Reading a minibinder interface on D-aminoacyl-tRNA deacylase

The target is a bacterial D-aminoacyl-tRNA deacylase, an enzyme that removes D-amino acids mistakenly attached to tRNA. Its site consists of an exposed beta-strand edge and the neighbouring face of the sheet, bordered by loops. The binder is a 73-residue miniprotein.

Target sequence: MRIVVQKVSQASVMIDADENQPETLEFNNLAEDERSINHGFVLLVGVEDADTDADVAWAAKKIAHMRIFEDDLGKMNRSILDVHGSILSISQFTVYANVKRGNRPSFTEAGSPEHAEKLWKQFNATLTKEYGIDVKTGIFASHMHVSLNNDGPVTIIVDSAIMRG

Starting binder: SKDAYTMDIEFNPKDGSAVVVIEGKNNMVLLRVAAQIMKAALAMGYDVEPAESYDKEKKLHKIEINMEPADDN

At the outset, the binder's first strand pairs with the target's M144 to L148 stretch through backbone hydrogen bonds, while its helix lies across the sheet near target residues R2, L44 and F93. All structures and outcomes here are computed rather than measured, with effects on binding judged by scoring the interfaces of predicted complexes. Each trial modifies the incumbent, meaning the best design so far.

Trial 1 combines A4E and M44L, and is far inferior by the score. On the binder's first strand, A4 rests against the target's N149, while M44 in the helix reaches target residues R2, G46, V47, E48 and F93. The variant has no reliable docking position, so the new charge and the reshaped side chain cannot be judged separately.

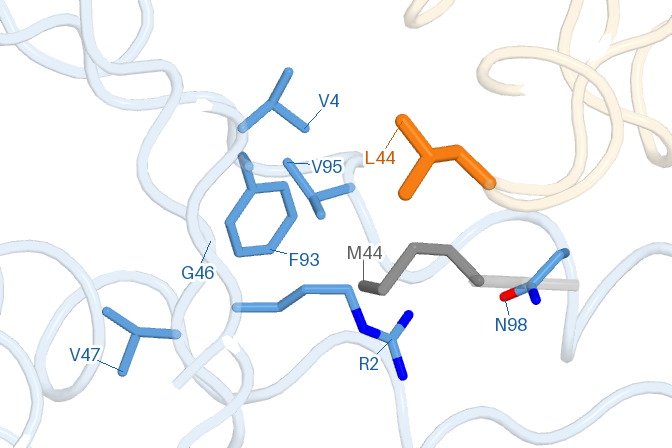
M44L near target residues R2, G46, V47 and F93, with the old side chain in gray, the new one in orange and the target's residues in blue. The close-ups each come from a single predicted structure, whose polar contacts are dashed; the text counts only contacts that most of the models share.

Trial 2, D72E, scores level with the incumbent. In the binder's tail, D72 forms a salt bridge with the target's R101, whereas the longer glutamate finds no lasting partner. Binder P69 also leaves target K100. These peripheral contacts apparently contribute little.

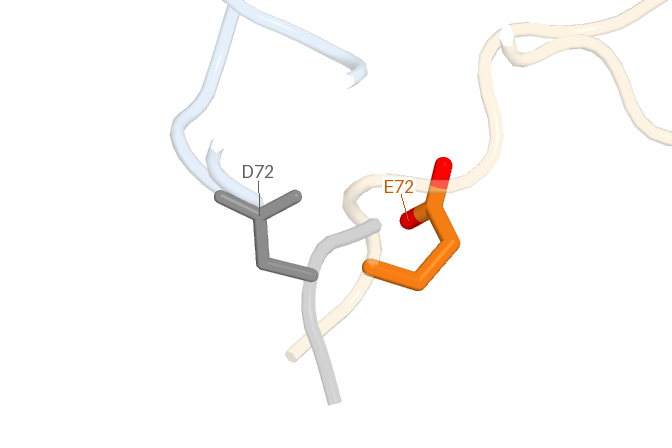
D72E, with the old binder laid onto the new pose and no target residue near enough to draw.

Trial 3 pairs Q36E with K62R, and the score is essentially unchanged. Helix position 36 lies against the target's T155 as either amide or acid, and position 62, on the fourth strand, makes no persistent target contact either way. The binder shifts, and its P69 again loses target K100.

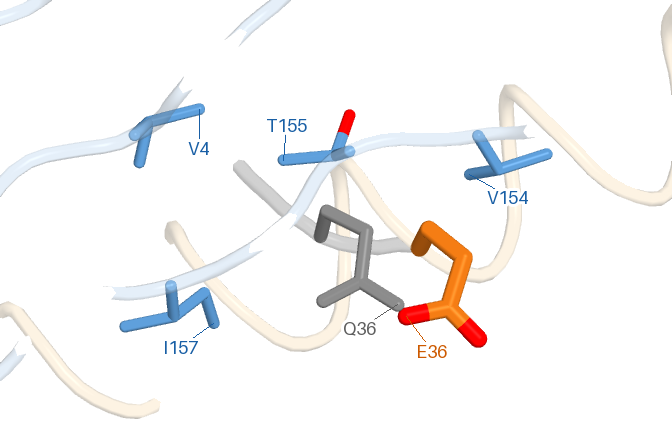
Q36E beside target residues V4, V154, T155 and I157.

In trial 4, R32V is comparable to the incumbent. This helix arginine only grazes the target's P153, and valine falls short of it, so little is at stake. Binder Y5 gains a contact with target N150, while the P69 contact with K100 disappears.

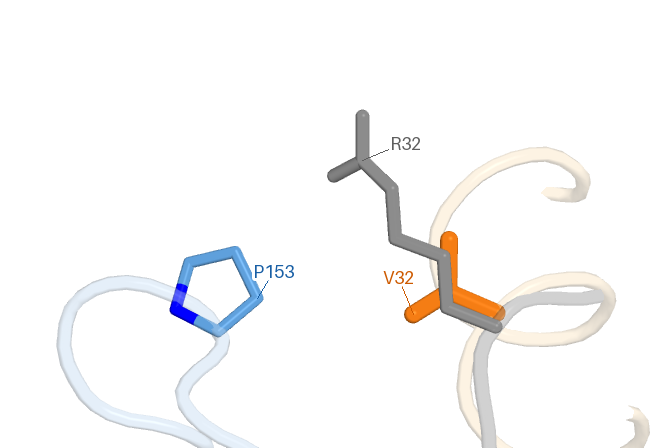
R32V near the target's P153.

Trial 5 makes F11E and A40V together, and the result is greatly inferior by the score. F11, on the first strand, lies against the target's Y96 and A141, and helix residue A40 against its F93. No trustworthy pose remains. Trading an aromatic ring for a charge could be costly, as could crowding the helix, but the pair cannot distinguish these.

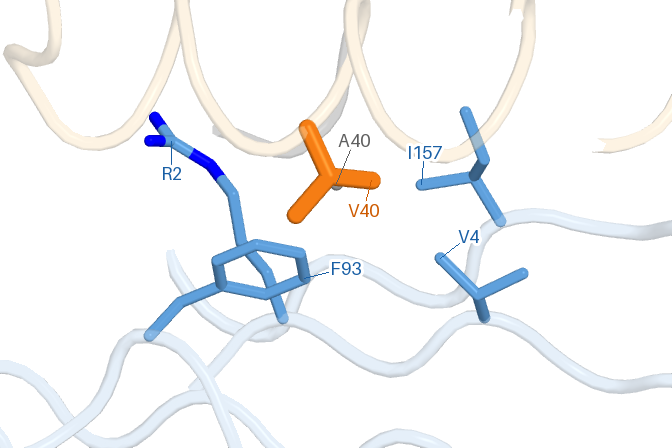
A40V among target residues R2, V4, F93 and I157.

By the score, I9N in trial 6 is inferior. I9 pairs its backbone with the target's M144 and sets its side chain against Q92, and with asparagine the binder's placement becomes uncertain. Asparagine is polar and favors strands less than isoleucine does, so it probably undermines both packing and pairing.

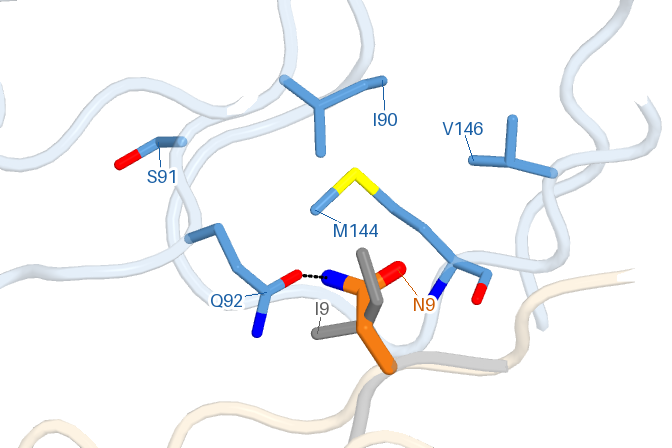
I9N near target residues I90, Q92, M144 and V146.

Trial 7, M44I, ties with the incumbent. Isoleucine keeps the target's R2, E48 and F93 but gives up G46 and V47. Binder A40 loses target F93, while Y5 gains target N150. Methionine's full reach therefore seems dispensable with this hydrophobic substitute.

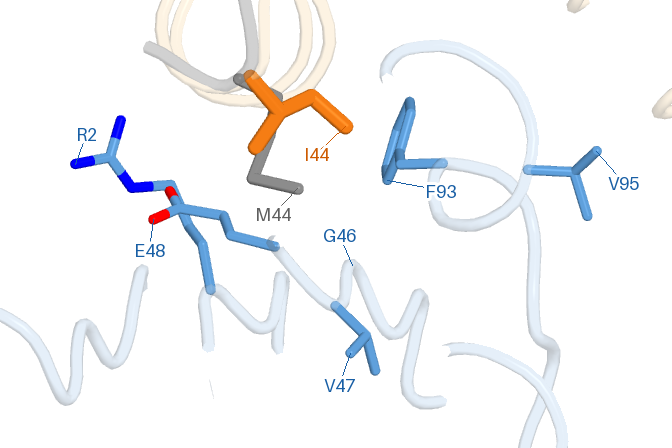
M44I against target residues R2, G46, V47, E48 and F93.

Trial 8 combines E10Q with D72E and is superior by the score. Position 10 on the first strand touches the target's H143 before and after. In the tail, E72 merely brushes target K100 in place of the R101 salt bridge, and P69 loses K100. Since D72E alone was neutral, E10Q is the likely source of the gain, perhaps because an uncharged amide is easier to shield from water. Both replacements enter the incumbent.

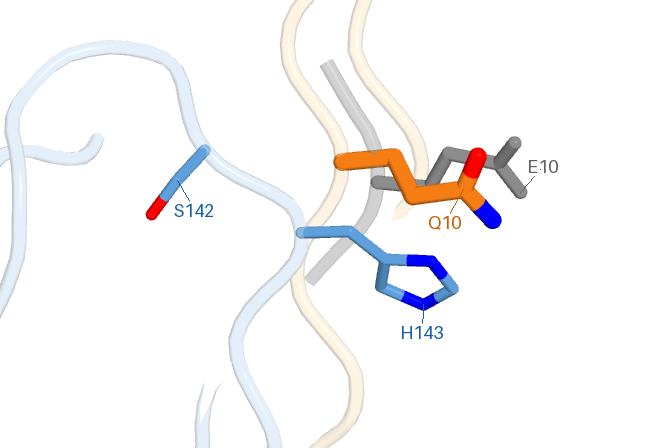
E10Q beside target residues S142 and H143.

Trial 9 introduces I37E, which proves inferior by the score. I37 sits on the helix against the target's hydrophobic L44 and F93, whereas glutamate hydrogen-bonds to Q6 and T155. The binder moves and its strand slips, with Y5 now pairing with target N150 and M7 taking over L148. The new polar bonds apparently cannot repay the lost hydrophobic packing.

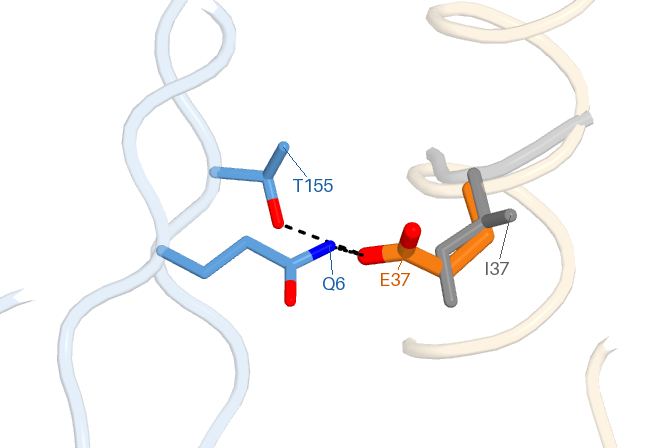
I37E with target residues Q6 and T155, the old binder laid onto the new pose.

Trial 10, A4G with A41M, is also inferior by the score. Binder position 4 exchanges its contact with target N149 for a faint one with N150, and helix position 41 moves from target F93 to Q92. The strand slips much as in trial 9. A floppier strand or a bulkier helix face could be responsible.

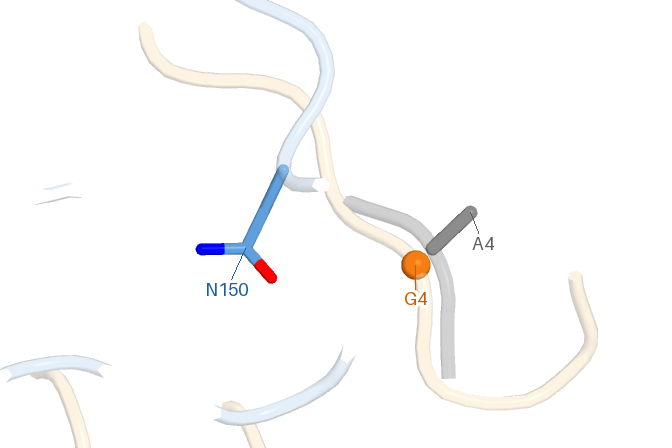
A4G near the target's N150, with the old binder laid onto the new pose.

With A70E, trial 11 leaves the score about where it was. Alanine and glutamate in this tail position both just skim the target's K100. An opposite charge nearby does not guarantee a salt bridge, especially on an exposed loop.

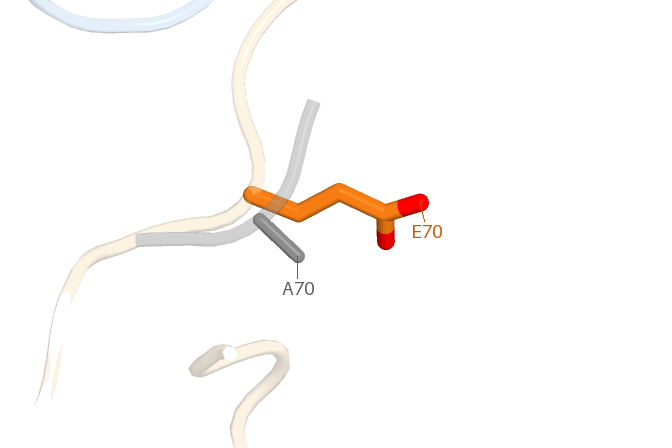
A70E, with no target residue close enough to be shown.

Trial 12 is A41L alone, and it is markedly inferior by the score. Leucine still touches the target's F93, as alanine does, but the binder is displaced. Both larger residues tried here accompany a shifted pose, suggesting that the helix needs a small side chain to sit close to that ring.

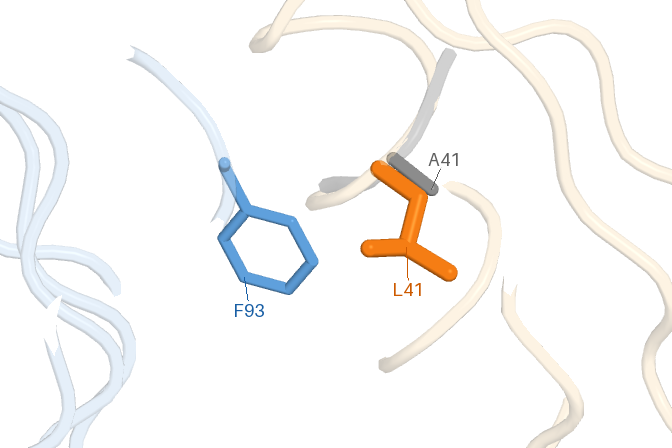
A41L against the target's F93, with the old binder laid onto the new pose.

The replacement in trial 13, V29L, is superior by the score. Both helix residues touch the target's N150, but binder D3 now forms a backbone hydrogen bond with N150, and D71 reaches target R101. The contacts of binder A4, T6 and R32 with target N149, S147 and P153, respectively, are lost. Leucine's longer reach and greater helix preference may settle this end of the interface. L29 is carried forward.

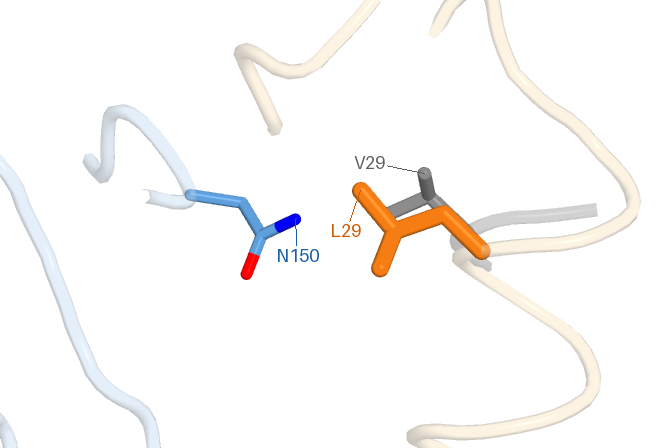
V29L next to the target's N150.

Trial 14 tries A40Y and comes out inferior by the score. The tyrosine extends from the helix to target R2, V4, G46 and F93, and hydrogen-bonds to the G46 backbone. However, binder I37, A41 and M44 all lose F93, with only V20 gaining it. The large ring seems to win its own contacts at its neighbours' expense.

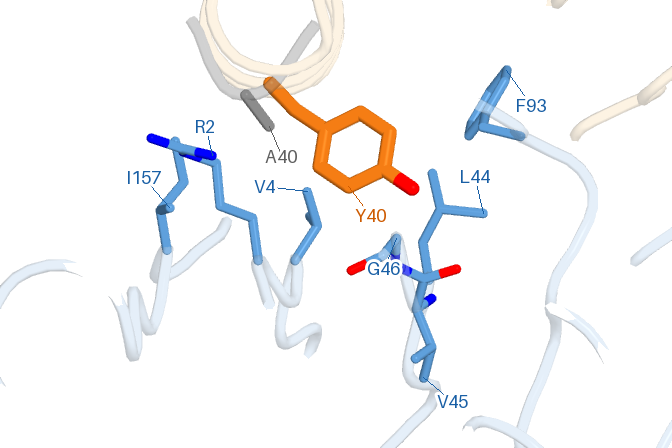
A40Y among target residues R2, V4, L44, G46 and F93.

In trial 15, Q10Y is on a par with the incumbent. Tyrosine lies against the target's H143 just as glutamine does, while binder F11 and P13 add contacts with target F140 and P113. Two quite different neutral residues doing equally well fits the idea that shedding the charge is what helps here.

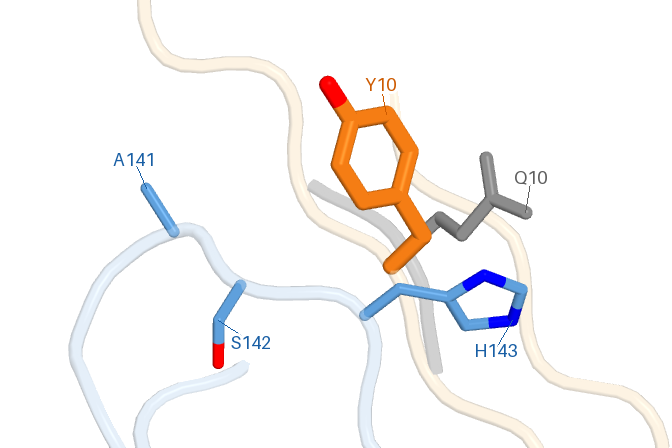
Q10Y beside target residues A141, S142 and H143.

Trial 16 makes D3N, and the score ranks it superior. Located just before the first strand, asparagine keeps the backbone bond to the target's N150, packs against that residue and adds a hydrogen bond to its backbone. Unlike aspartate, its side chain can donate such a bond, which plausibly explains the gain. Binder Y5 also bonds to N150 and T6 regains target S147, although D8 loses its bond to target H145. N3 joins the incumbent.

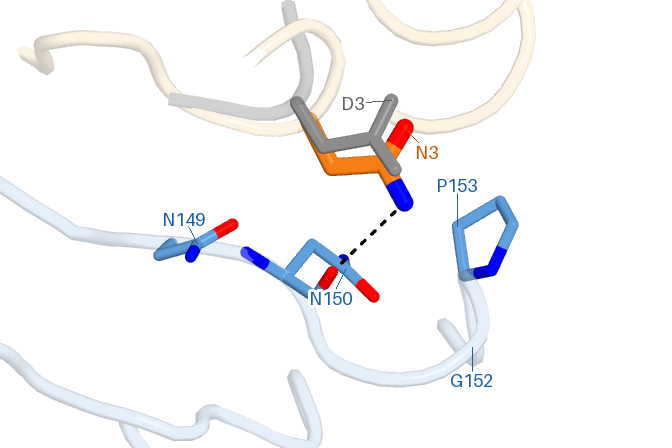
D3N near target residues N149, N150, G152 and P153.

K14R, in trial 17, makes no real difference to the score. This loop lysine only lightly touches the target's Y96 and V99, and arginine holds no contact. Binder P13 loses its backbone bond to Y96 without evident cost.

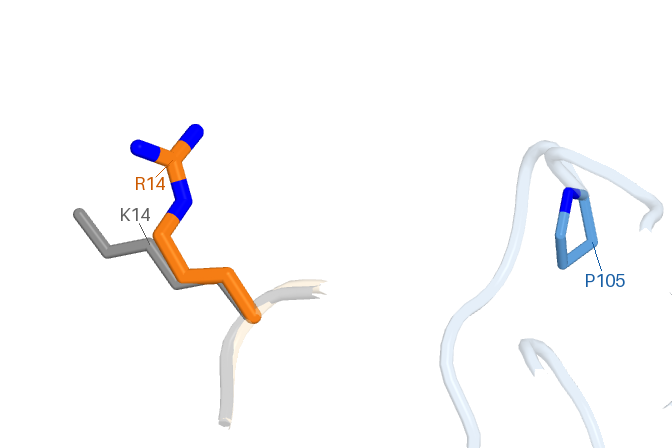
K14R near the target's P105.

Trial 18 combines N3G and D8E, and is far inferior by the score. Glycine retains only the backbone-to-backbone bond with target N150, while binder Y5 loses N150 and M7 loses target Q6. On the strand, E8 keeps the hydrogen bond that D8 now makes to target H143, and also touches H145. The losses point toward N3G, although neither replacement is tested alone.

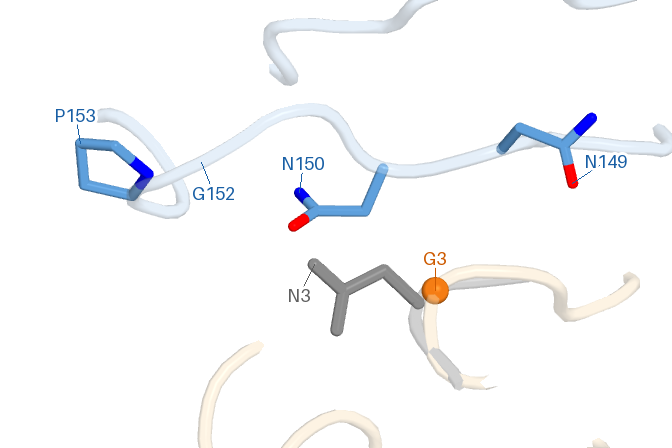
N3G near target residues N149, N150, G152 and P153.

The best design is the one from trial 16, carrying D3N, E10Q, V29L and D72E. It is far superior to the start by the score, and its interface is predicted with confidence.

Final binder: SKNAYTMDIQFNPKDGSAVVVIEGKNNMLLLRVAAQIMKAALAMGYDVEPAESYDKEKKLHKIEINMEPADEN

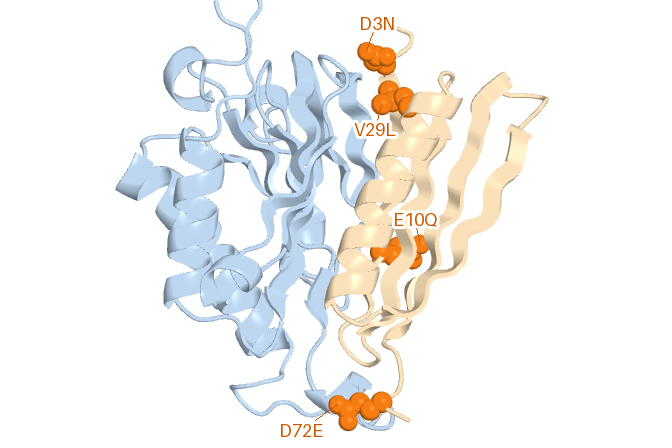
The whole final complex, with the target in pale blue, the binder in pale orange and the side chains that differ from the start as orange spheres.

For this target, the predictions favor a binder strand that stays in register, with Y5, M7 and I9 paired to the target's L148, V146 and M144. Position 9 does better as a strand-forming hydrophobe than as asparagine, and position 10 as a neutral residue beside target H143. Binder F11 covers target T94, F140 and A141, though its contribution is never isolated. Around the target's N150, the preference is for a side-chain hydrogen-bond donor at binder position 3 and leucine at 29.

On the helix, the predictions favor a close hydrophobic fit over the target's L44 and F93, with isoleucine at 37, alanine at 40 and 41, and methionine or isoleucine at 44. Charge at 37 and bulk at 40 or 41 are the things to avoid, even when they bring new contacts. The replacements tried at peripheral positions 14, 32, 70 and 72 are expected to do little for binding.